Q: Let's start with the two sequences.
Target, an SH3b domain-containing protein from Betaproteobacteria: MLKPLKLLLALLIAGSSCSPAAAEQTATTTSSVNVRAGPEKNFPTVTWLLSGTRVTVVGCVANWRWCDVIAGRDRGWVYSRFLSIPFNGSVVTILNGGPNLGLPQSEFALGEYWDTHYQRQHWFGRKAYWQKRWDRRPPPREWREPVSAAR
Starting binder, a nanobody: QVQLVESGGGLVQAGDSLTLSCAASGRTDSIKRMGWFRQHPGKEREFVASISTLGSYKYYADSVKGRFTISRDDVKNMVYLQMNSLKPEDTAVYYCAALKTYVIFSRNSNYDYWGQGTQVTVSS

Computed backbone of the complex, before any changes:
């Protein structure tokens, strides 16, 4: 006496659209590095990370030279040459991989970022100085895709 | 959980103005940023504008800067997009979005919560 088995119902996966979206990823520092209060070398140092430190990458600026990272309880920017991530069976720096790594592209807005993350820093009161320097710089250029067709 | 409901879309003529509204409900205290995205037929969603819940920091896509204004009403948990000098290329479905993380995304849709969208059609 055999009971009939359920028909396999093909499930249409709705909401799988999240797979094309970039997600936060773990990177590893390739040397001892500063975590900076902004995406340039001269910003105040938030903390210092040893080589081999794992950080969460929230996103990177348009030219992929600086990335917004979470390192323990600290938040700040690391030069992407010093961040490595697994990619296609290899390990590449974020600077070399650029947008091909699928990391989120983020923007830096000093006023909001500073007020959000640095209220407890001894240099917090220097916000106006750094905002002025940031406002005077030209916008960073976006990372260019390698394309064969020249104009 | 957060629910977002857009309203105010419709059909207008080029040069007209239109105001979109987004009502947020649920755990709105977790929201750090609200924004507007739009999707043209057959294309990916693109960033339009965002506003932070702290300090009212406002950001705009270049294509709308000077024409669109984002604003927020803290008491009502409302976000508005005032769209002036509308062009046919502004025709799209407009989505409200909310983000729990302090970050600005201008190229991708890494927001945590989304509305259902409202159609804006600008005829020539």
């Amino acid at each position: 006496m055999l009971k009939p088995l359920k028909l396999l119902l093909a499930l249409l996966i709705a909401g799988s659209s999240c797979s094309p979206a970039a997600a936060e990823q773990t990177a590893t520092t390739t040397s001892s590095v500063n975590v900076r209060a902004g995406p340039e070398k001269n910003f105040p140092t938030v903390t210092w990370l040893l080589s081999g430190t794992r950080v969460t990458v929230v996103g990177c600026v348009a030219n992929w030279r600086w990335c917004d990272v979470i390192a323990g309880r600290d938040r700040g920017w690391v030069y992407s040459r010093f961040l490595s991530i697994p990619f296609n069976g290899s390990v590449v720096t974020i600077l070399n991989g650029g947008p091909n790594l699928g990391l989120p592209q983020s923007e830096f807005a000093l006023g909001e970022y500073w007020d959000t993350h640095y209220q407890r820093q001894h240099w917090f009161g220097r916000k106006a100085y750094w905002q002025k320097r940031w406002d005077r710089r030209p916008p960073p250029r976006e990372w260019r895709e390698p394309v064969s067709a020249a104009r | 959980q957060v629910q977002l409901v857009e309203s105010g879309g419709g059909l207008v003529q080029a040069g007209d103005s239109l105001t979109l509204s987004c009502a947020a409900s649920g755990r709105t205290d977790s929201i750090k940023r609200m924004g507007w995205f739009r999707q043209h037929p057959g294309k990916e969603r693109e960033f339009v504008a965002s506003i932070s819940t702290l300090g009212s920091y406002k950001y705009y896509a270049d294509s709308v800067k000077g024409r669109f204004t984002i604003s927020r009403d803290d008491v009502k948990n409302m976000v508005y997009l005032q769209m002036n000098s509308l062009k046919p290329e502004d025709t799209a479905v407009y989505y409200c979005a909310a983000l729990k993380t302090y970050v600005i995304f201008s190229r991708n849709s890494n927001y945590d919560y989304w509305g259902q969208g409202t159609q804006v059609t600008v005829s020539s």
Where on the target does this nanobody sit?

A: Mostly on a loop and the helix that follows it. The structures and outcomes we'll discuss are all computed, inferred from a model's view of the interface, not measured, so whether any design really binds is unknown. Binder numbering simply counts along the chain.

In the starting model, the binder's R33, in CDR1, forms a salt bridge with the target's E112, on the helix. From CDR2, Y57 lies against the target's G111 and E112 and hydrogen-bonds to D115, while Y59 rests on the target's A109 and hydrogen-bonds to E112. CDR3 covers the loop: the binder's I104 touches the target's A109, F105 sits on P104, and S106 hydrogen-bonds to E107. At the edge, V103 meets the target's V58, and Y102 lies over T116 and H117 while its backbone hydrogen-bonds to R75. This design is our first reference.

Q: Is the Y59Q/R107I variant a weaker or stronger partner for the target?

A: Much weaker, according to the prediction, so the reference stays. Y59 is the CDR2 tyrosine on the target's A109 and E112; R107, in CDR3, has no lasting contact. With both replacements, the model finds no placement it can trust, so there are no new contacts to describe. Glutamine is polar but has no aromatic ring, which may be costly at 59. The pair can't show how much isoleucine contributes.

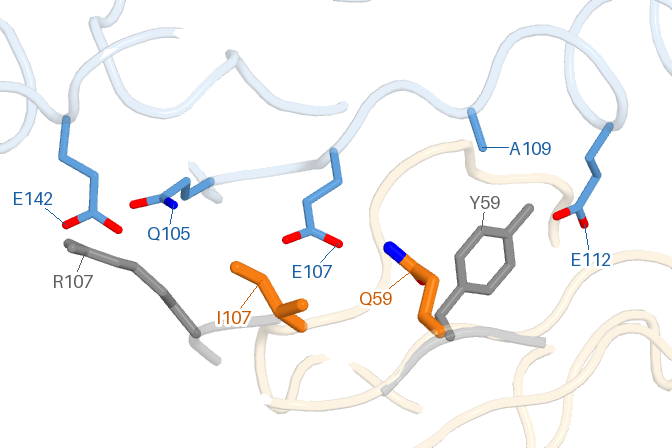
Y59Q/R107I laid onto the earlier pose, with old side chains gray, new ones orange and the target's Q105, E107, A109, E112 and E142 blue. Each close-up shows one of several predicted models, with close polar atoms joined by dashes; some don't hold up in repeat predictions, and the text doesn't count them.

Q: Does S109E weaken binding?

A: Yes, by a large margin in the model, and the reference is unchanged. S109 is in CDR3 and makes no lasting contact with the target, so there is no visible interaction to lose. Yet with glutamate there, the predicted placement is no longer reliable. The contacts don't explain this. All we can say is that a small neutral residue has become a larger, negatively charged one.

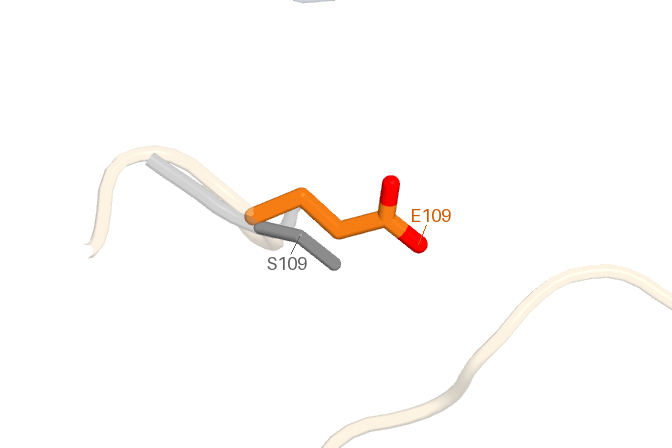
S109E laid onto the earlier pose, where no target residue is close enough to be drawn.

Q: What happens to binding if we go with Y59Q alone?

A: It gets much weaker, the model predicts, and the reference holds. Here the CDR2 position is tested by itself. The tyrosine's contact with the target's A109 and its hydrogen bond to E112 have no dependable replacement, because the model can't settle the variant against the target. Glutamine could still hydrogen-bond in principle, so the likelier loss is the tyrosine's broad aromatic surface.

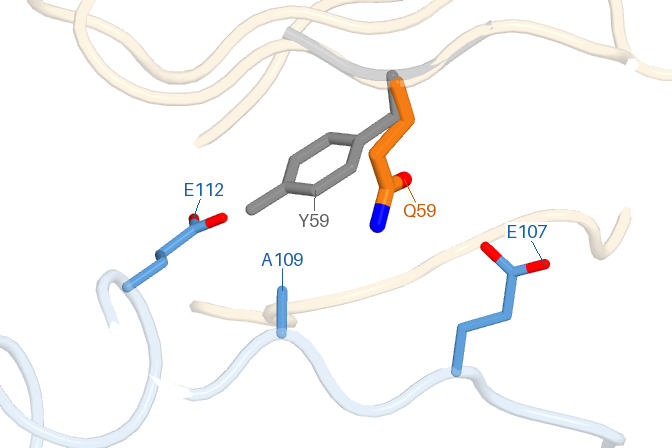
Y59Q laid onto the earlier pose, near the target's E107, A109 and E112.

Q: Is the Y57F/Y102W variant a weaker or stronger partner?

A: Far weaker, it appears from the prediction, so neither replacement is kept. Y57 touches the target's G111 and E112 and hydrogen-bonds to D115; Y102 lies on T116 and H117, with its backbone bonded to R75. None of this can be traced in the variant, whose modelled position is unreliable. Phenylalanine keeps the ring at 57 but lacks the hydroxyl, so losing the bond to D115 is a plausible cost. The bulkier tryptophan at 102 may matter too.

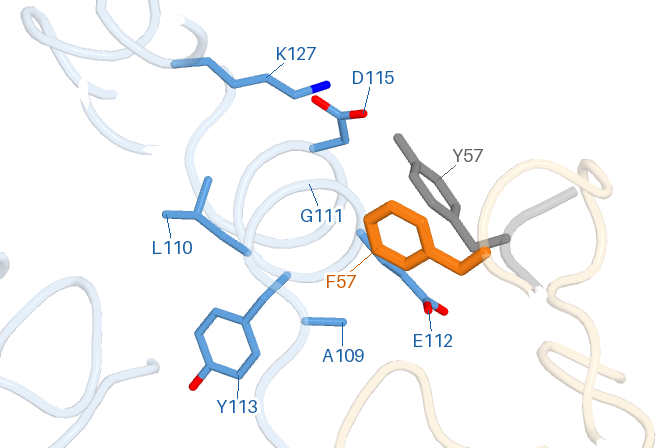
Y57F laid onto the earlier pose, near the target's A109, L110, G111, E112, Y113, D115 and K127.

Q: Does Y57K/Y102S weaken binding?

A: Yes, it's predicted to, and severely; the reference stands. The same two tyrosines are replaced, this time by side chains without rings, and again the model offers no believable arrangement. Lysine's positive charge might seem to suit the target's acidic E112 and D115, but it evidently doesn't rescue this pair. Losing aromatic surface at both positions is a reasonable suspect, though the two effects can't be separated.

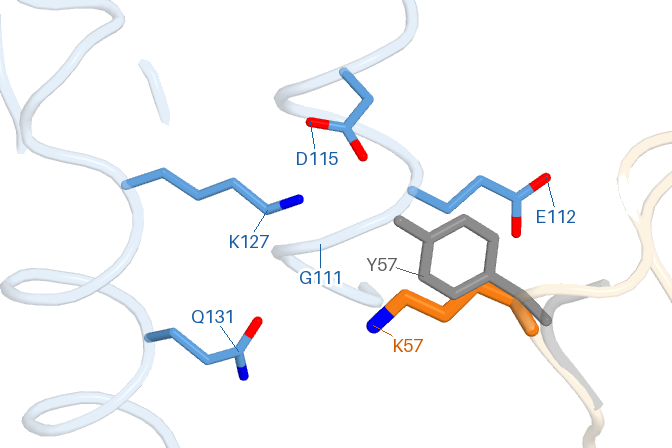
Y57K laid onto the earlier pose, near the target's G111, E112, D115, K127 and Q131.

Q: What happens to binding if we go with R107Y?

A: It's expected to become much weaker, so R107 remains. This CDR3 arginine has no lasting contact in the reference, yet with tyrosine the model loses confidence in how the binder sits. The contacts give no reason. The replacement does trade a flexible, charged side chain for a bulky aromatic one, which may disturb the loop, but that is only a guess.

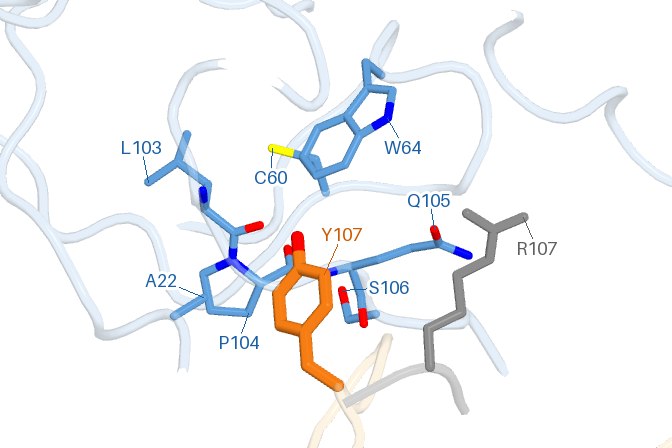
R107Y laid onto the earlier pose, near the target's A22, C60, W64, L103, P104, Q105 and S106.

Q: Is the I104V/N110Y variant a weaker or stronger partner?

A: Stronger, it appears from the prediction, and by a clear step, so both replacements carry forward. The binder shifts slightly. I104 rested on the target's A109; V104 instead lies against E107, and the two backbones hydrogen-bond. N110 only grazed the target's A22 and P104, whereas Y110 sits firmly on both and its side chain hydrogen-bonds to the backbone of Q105. The binder's F105 also gains contact with Q105. Tyrosine's larger surface probably helps, but the replacements came together, so neither can claim the gain.

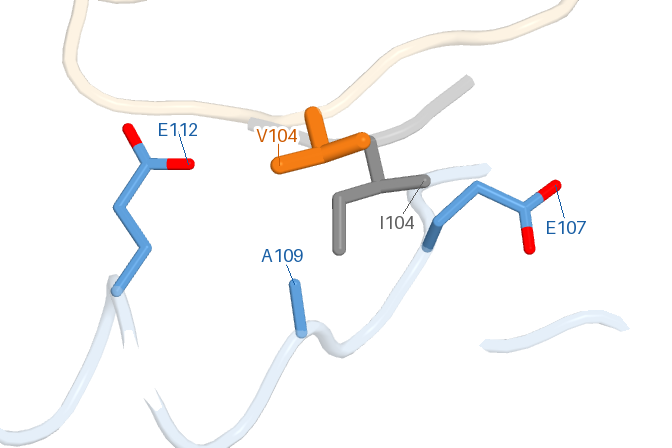
I104V in CDR3, near the target's E107, A109 and E112.

Q: Does Y59K/R107L weaken binding, now measured against that new reference?

A: Yes, it does so drastically in the model, and the reference keeps both residues. Y59 still rests on the target's A109 and bonds to E112, and R107 now hydrogen-bonds to the target's Q105. The variant has no dependable placement in which to look for either interaction. Lysine brings a positive charge near E112 but no ring, which fits the idea that position 59 needs aromatic surface. Leucine can't replace the arginine's hydrogen bond, so it may add to the damage.

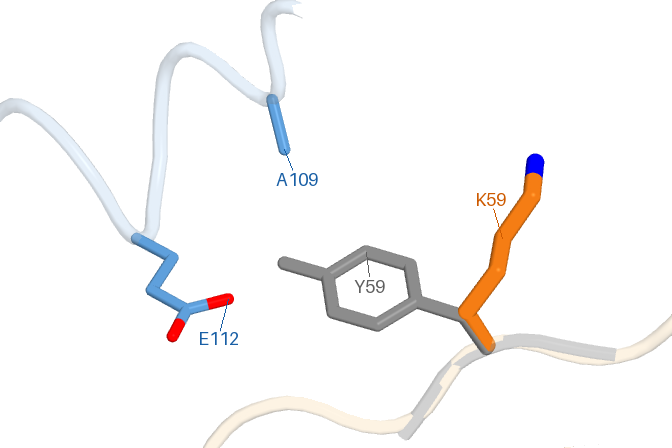
Y59K laid onto the earlier pose, near the target's A109 and E112.

Q: What happens to binding if we go with R33K/N108T?

A: It gets far weaker, on the model's account, and the reference is kept. R33 is the CDR1 residue in the salt bridge with the target's E112; N108, in CDR3, has no lasting contact. The variant's position can't be modelled with confidence. Lysine keeps the positive charge, so charge alone may not be enough at 33. Still, threonine at 108 arrived at the same time, and its share is unknown.

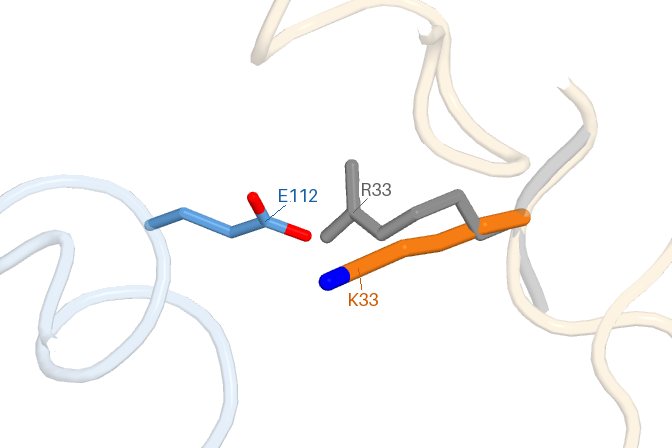
R33K laid onto the earlier pose, near the target's E112.

Q: Is the S52N/G55R variant a weaker or stronger partner?

A: Much stronger, it appears from the prediction, so both CDR2 replacements join the reference. S52 only brushed the target's E112, while N52 hydrogen-bonds to it. R55, like G55 before it, makes no lasting contact. The binder shifts again: Y59 moves its hydrogen bond from the target's E112 to E107 and lies against E107, as does the binder's S106. In exchange, L54 and Y102 leave the target's T116. Asparagine's longer polar side chain plausibly helps at 52, but the pair doesn't rule out a part for R55.

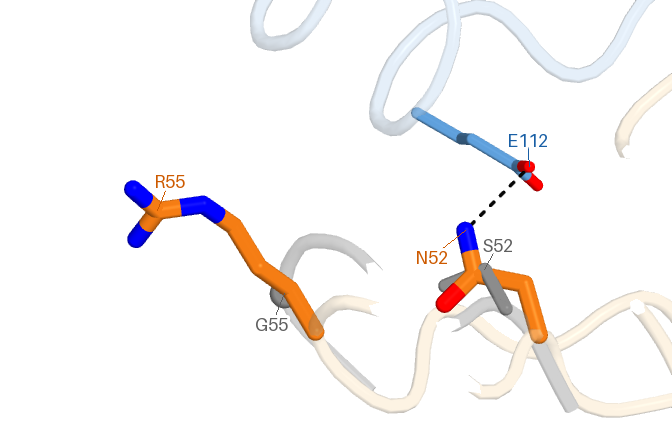
S52N/G55R in CDR2, near the target's E112.

Q: Does S106H weaken binding?

A: Yes, strongly, by the model's estimate, so S106 stays. This CDR3 serine hydrogen-bonds to the target's E107 and lies against it. Here the variant's pose can be read: H106 still touches E107 but no longer hydrogen-bonds to it, and the binder shifts, costing R107 its bond to the target's Q105. The bulk of histidine's ring is a likely cause, since this position is so close to the target.

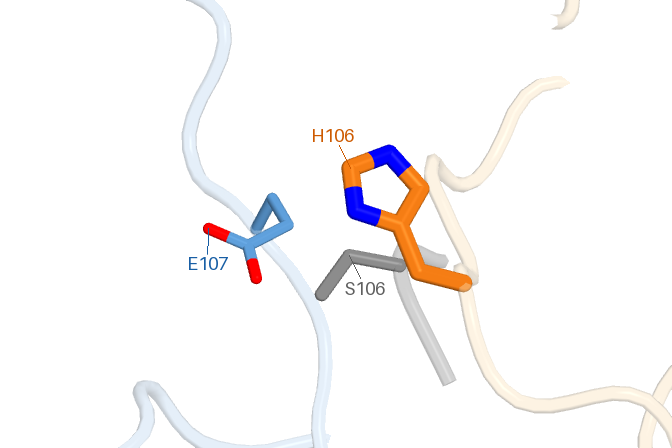
S106H in CDR3, near the target's E107.

Q: What happens to binding if we go with R33Q/Y102P?

A: Binding is predicted to fall sharply, and neither replacement is adopted. R33 still holds its salt bridge to the target's E112, while Y102 now only skims that residue. The variant gives no trustworthy pose. Glutamine is uncharged and can't form the salt bridge, which probably hurts. Proline, a rigid residue, could also upset CDR3, and the pair leaves that open.

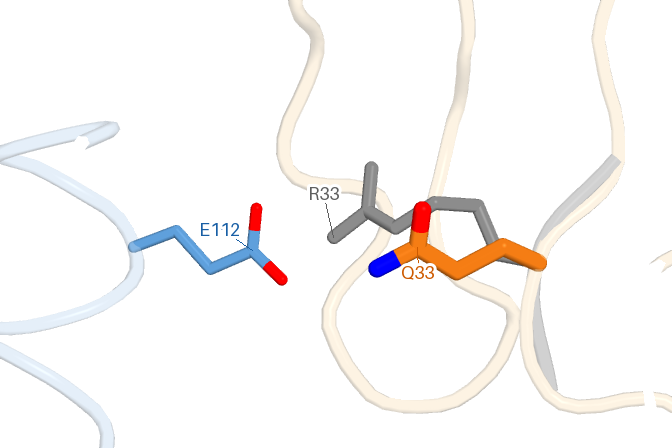
R33Q laid onto the earlier pose, near the target's E112.

Q: Is the R33N/Y57N variant a weaker or stronger partner?

A: Weaker by far, it appears from the model, so the reference is untouched. R33 supplies the salt bridge to the target's E112, and Y57 lies against G111, E112 and D115 while hydrogen-bonding to D115. With asparagine at both positions, the modelled placement can't be relied on. Asparagine is polar but short, with neither arginine's charge nor tyrosine's ring, so both positions may suffer. Their shares can't be told apart.

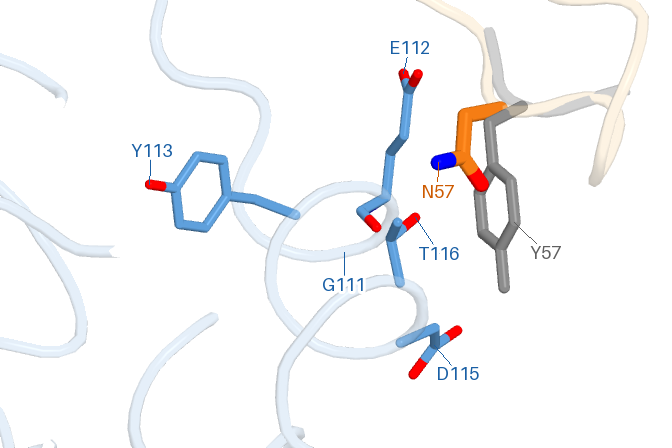
Y57N laid onto the earlier pose, near the target's G111, E112, Y113, D115 and T116.

Q: Does Y57D/Y59D weaken binding?

A: Yes, very heavily in the prediction, and both tyrosines stay. Y57 serves the target's G111, E112 and D115, and Y59 serves E107 and A109. Once both are aspartate, no convincing arrangement emerges. The likely trouble is charge: the new acids would face a target surface already rich in acids, and the aromatic rings are gone as well.

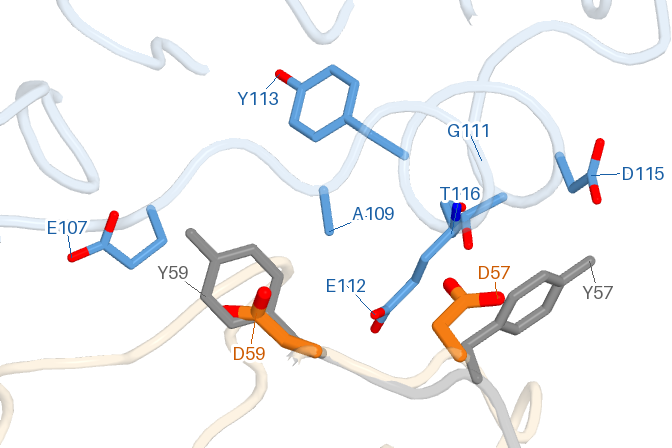
Y57D/Y59D laid onto the earlier pose, near the target's E107, A109, G111, E112, Y113, D115 and T116.

Q: What happens to binding if we go with R33E?

A: It's predicted to become much weaker, so R33 stays. This replacement tests the CDR1 position alone. The arginine's salt bridge to the target's E112 can't survive, because glutamate carries the same negative charge as its would-be partner. Repulsion is the natural inference, and the model indeed finds no secure placement for the variant.

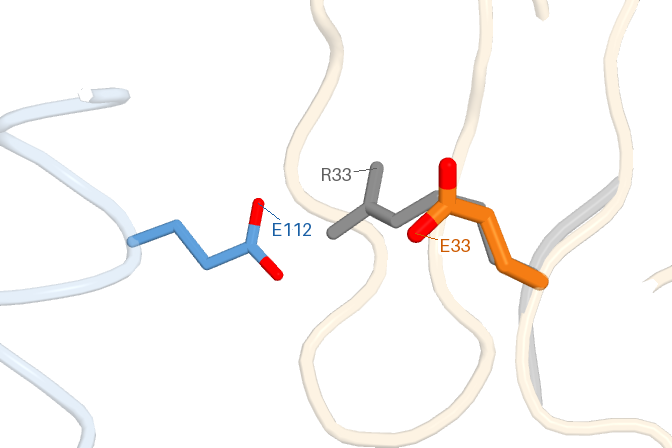
R33E laid onto the earlier pose, near the target's E112.

Q: Is the Y57R/F105L variant a weaker or stronger partner?

A: Far weaker, it appears from the prediction, and the reference remains. Y57 has its contacts on the target's helix, including the hydrogen bond to D115; the binder's F105 lies across the target's P104, Q105 and S106. The variant can't be placed with any certainty. Both replacements remove an aromatic ring, which is the probable weakness, but which one matters more is unresolved.

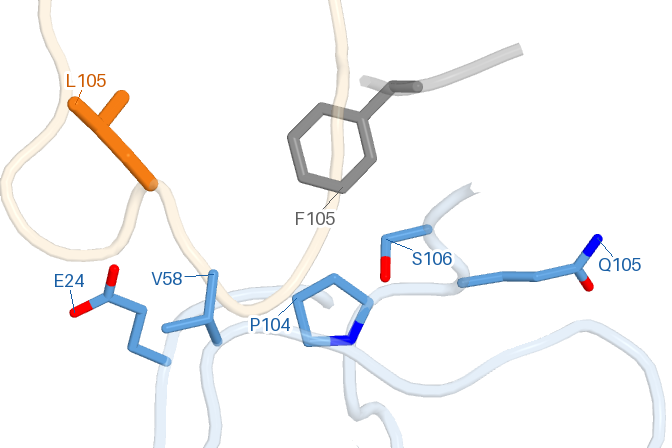
F105L laid onto the earlier pose, near the target's E24, V58, P104, Q105 and S106.

Q: Does S106T weaken binding?

A: No, it's predicted to strengthen it by a clear step, so T106 enters the reference. The listed contacts stay the same: like the serine, the threonine hydrogen-bonds to the target's E107 and lies against it. They therefore don't explain the gain. Threonine keeps the hydroxyl and adds only a methyl group, so a slightly snugger fit is possible.

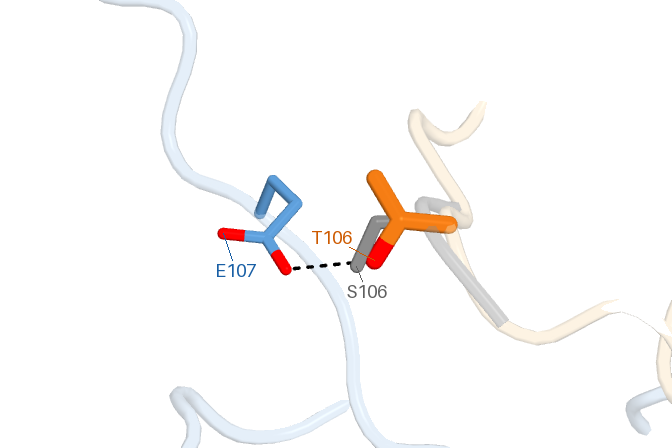
S106T in CDR3, near the target's E107.

Q: What happens to binding if we go with R33H/R107D?

A: Binding is expected to get much weaker, so both arginines stay. R33 makes the salt bridge to the target's E112, and R107 hydrogen-bonds to the target's Q105. The variant's modelled position is too uncertain to show what replaces them. Both replacements take away positive charge, and aspartate adds a negative one, a poor match for this acidic surface. How the loss divides between them is unknown.

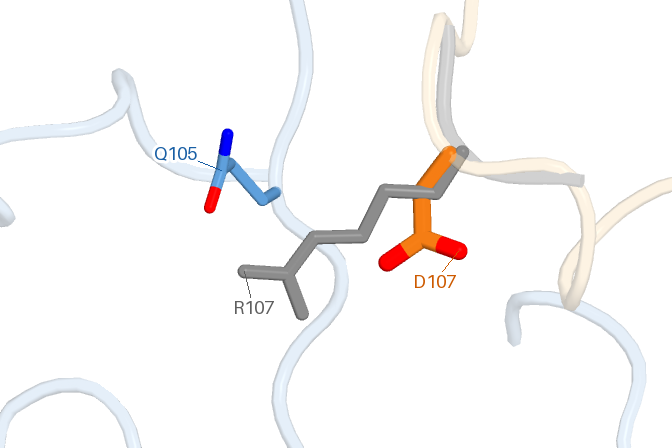
R107D laid onto the earlier pose, near the target's Q105.

Q: So which design is the overall best?

A: The reference that took in S106T. It carries S52N, G55R, I104V, S106T and N110Y, and it's predicted to be a far stronger partner than the starting nanobody, with a confidently modelled interface.
Final binder: QVQLVESGGGLVQAGDSLTLSCAASGRTDSIKRMGWFRQHPGKEREFVASINTLRSYKYYADSVKGRFTISRDDVKNMVYLQMNSLKPEDTAVYYCAALKTYVVFTRNSYYDYWGQGTQVTVSS

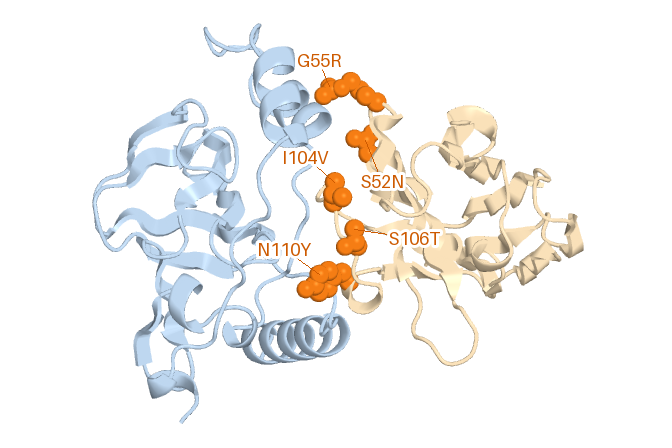
The whole final complex, with the target pale blue, the binder pale orange and the side chains that differ from the start shown as orange spheres.

Q: What does this target want from a binder?

A: The predictions favor a binder that answers the acids on the target's helix and loop while covering the loop between them. At 33, keep arginine for E112: glutamate fails by itself, and lysine, glutamine, asparagine and histidine all fail in pairs. At 59, keep tyrosine for E107 and A109, since glutamine fails even alone. Tyrosine is also the safest choice at 57, where it meets E112 and D115, though every replacement there was tested alongside another.

At 52, asparagine suits E112, with the caveat that it arrived with R55. At 106, a small side chain with a hydroxyl suits E107; threonine is favored over serine, and histidine is disfavored. V104 and Y110 work well as a pair against E107 and the A22, P104 and Q105 patch. F105 covers that same loop and is best left aromatic, though leucine was tried only together with Y57R.

Keep R107, which bonds to the target's Q105; tyrosine fails there alone. Y102 also looks worth keeping, but its replacements were always paired and its contacts are slight in the later models. Above all, avoid adding acids: glutamate at 33 or 109 is strongly disfavored, and so are the variants with aspartate at 57 and 59 or at 107. The setback at 109 is also a warning that a residue with no visible contact can still matter.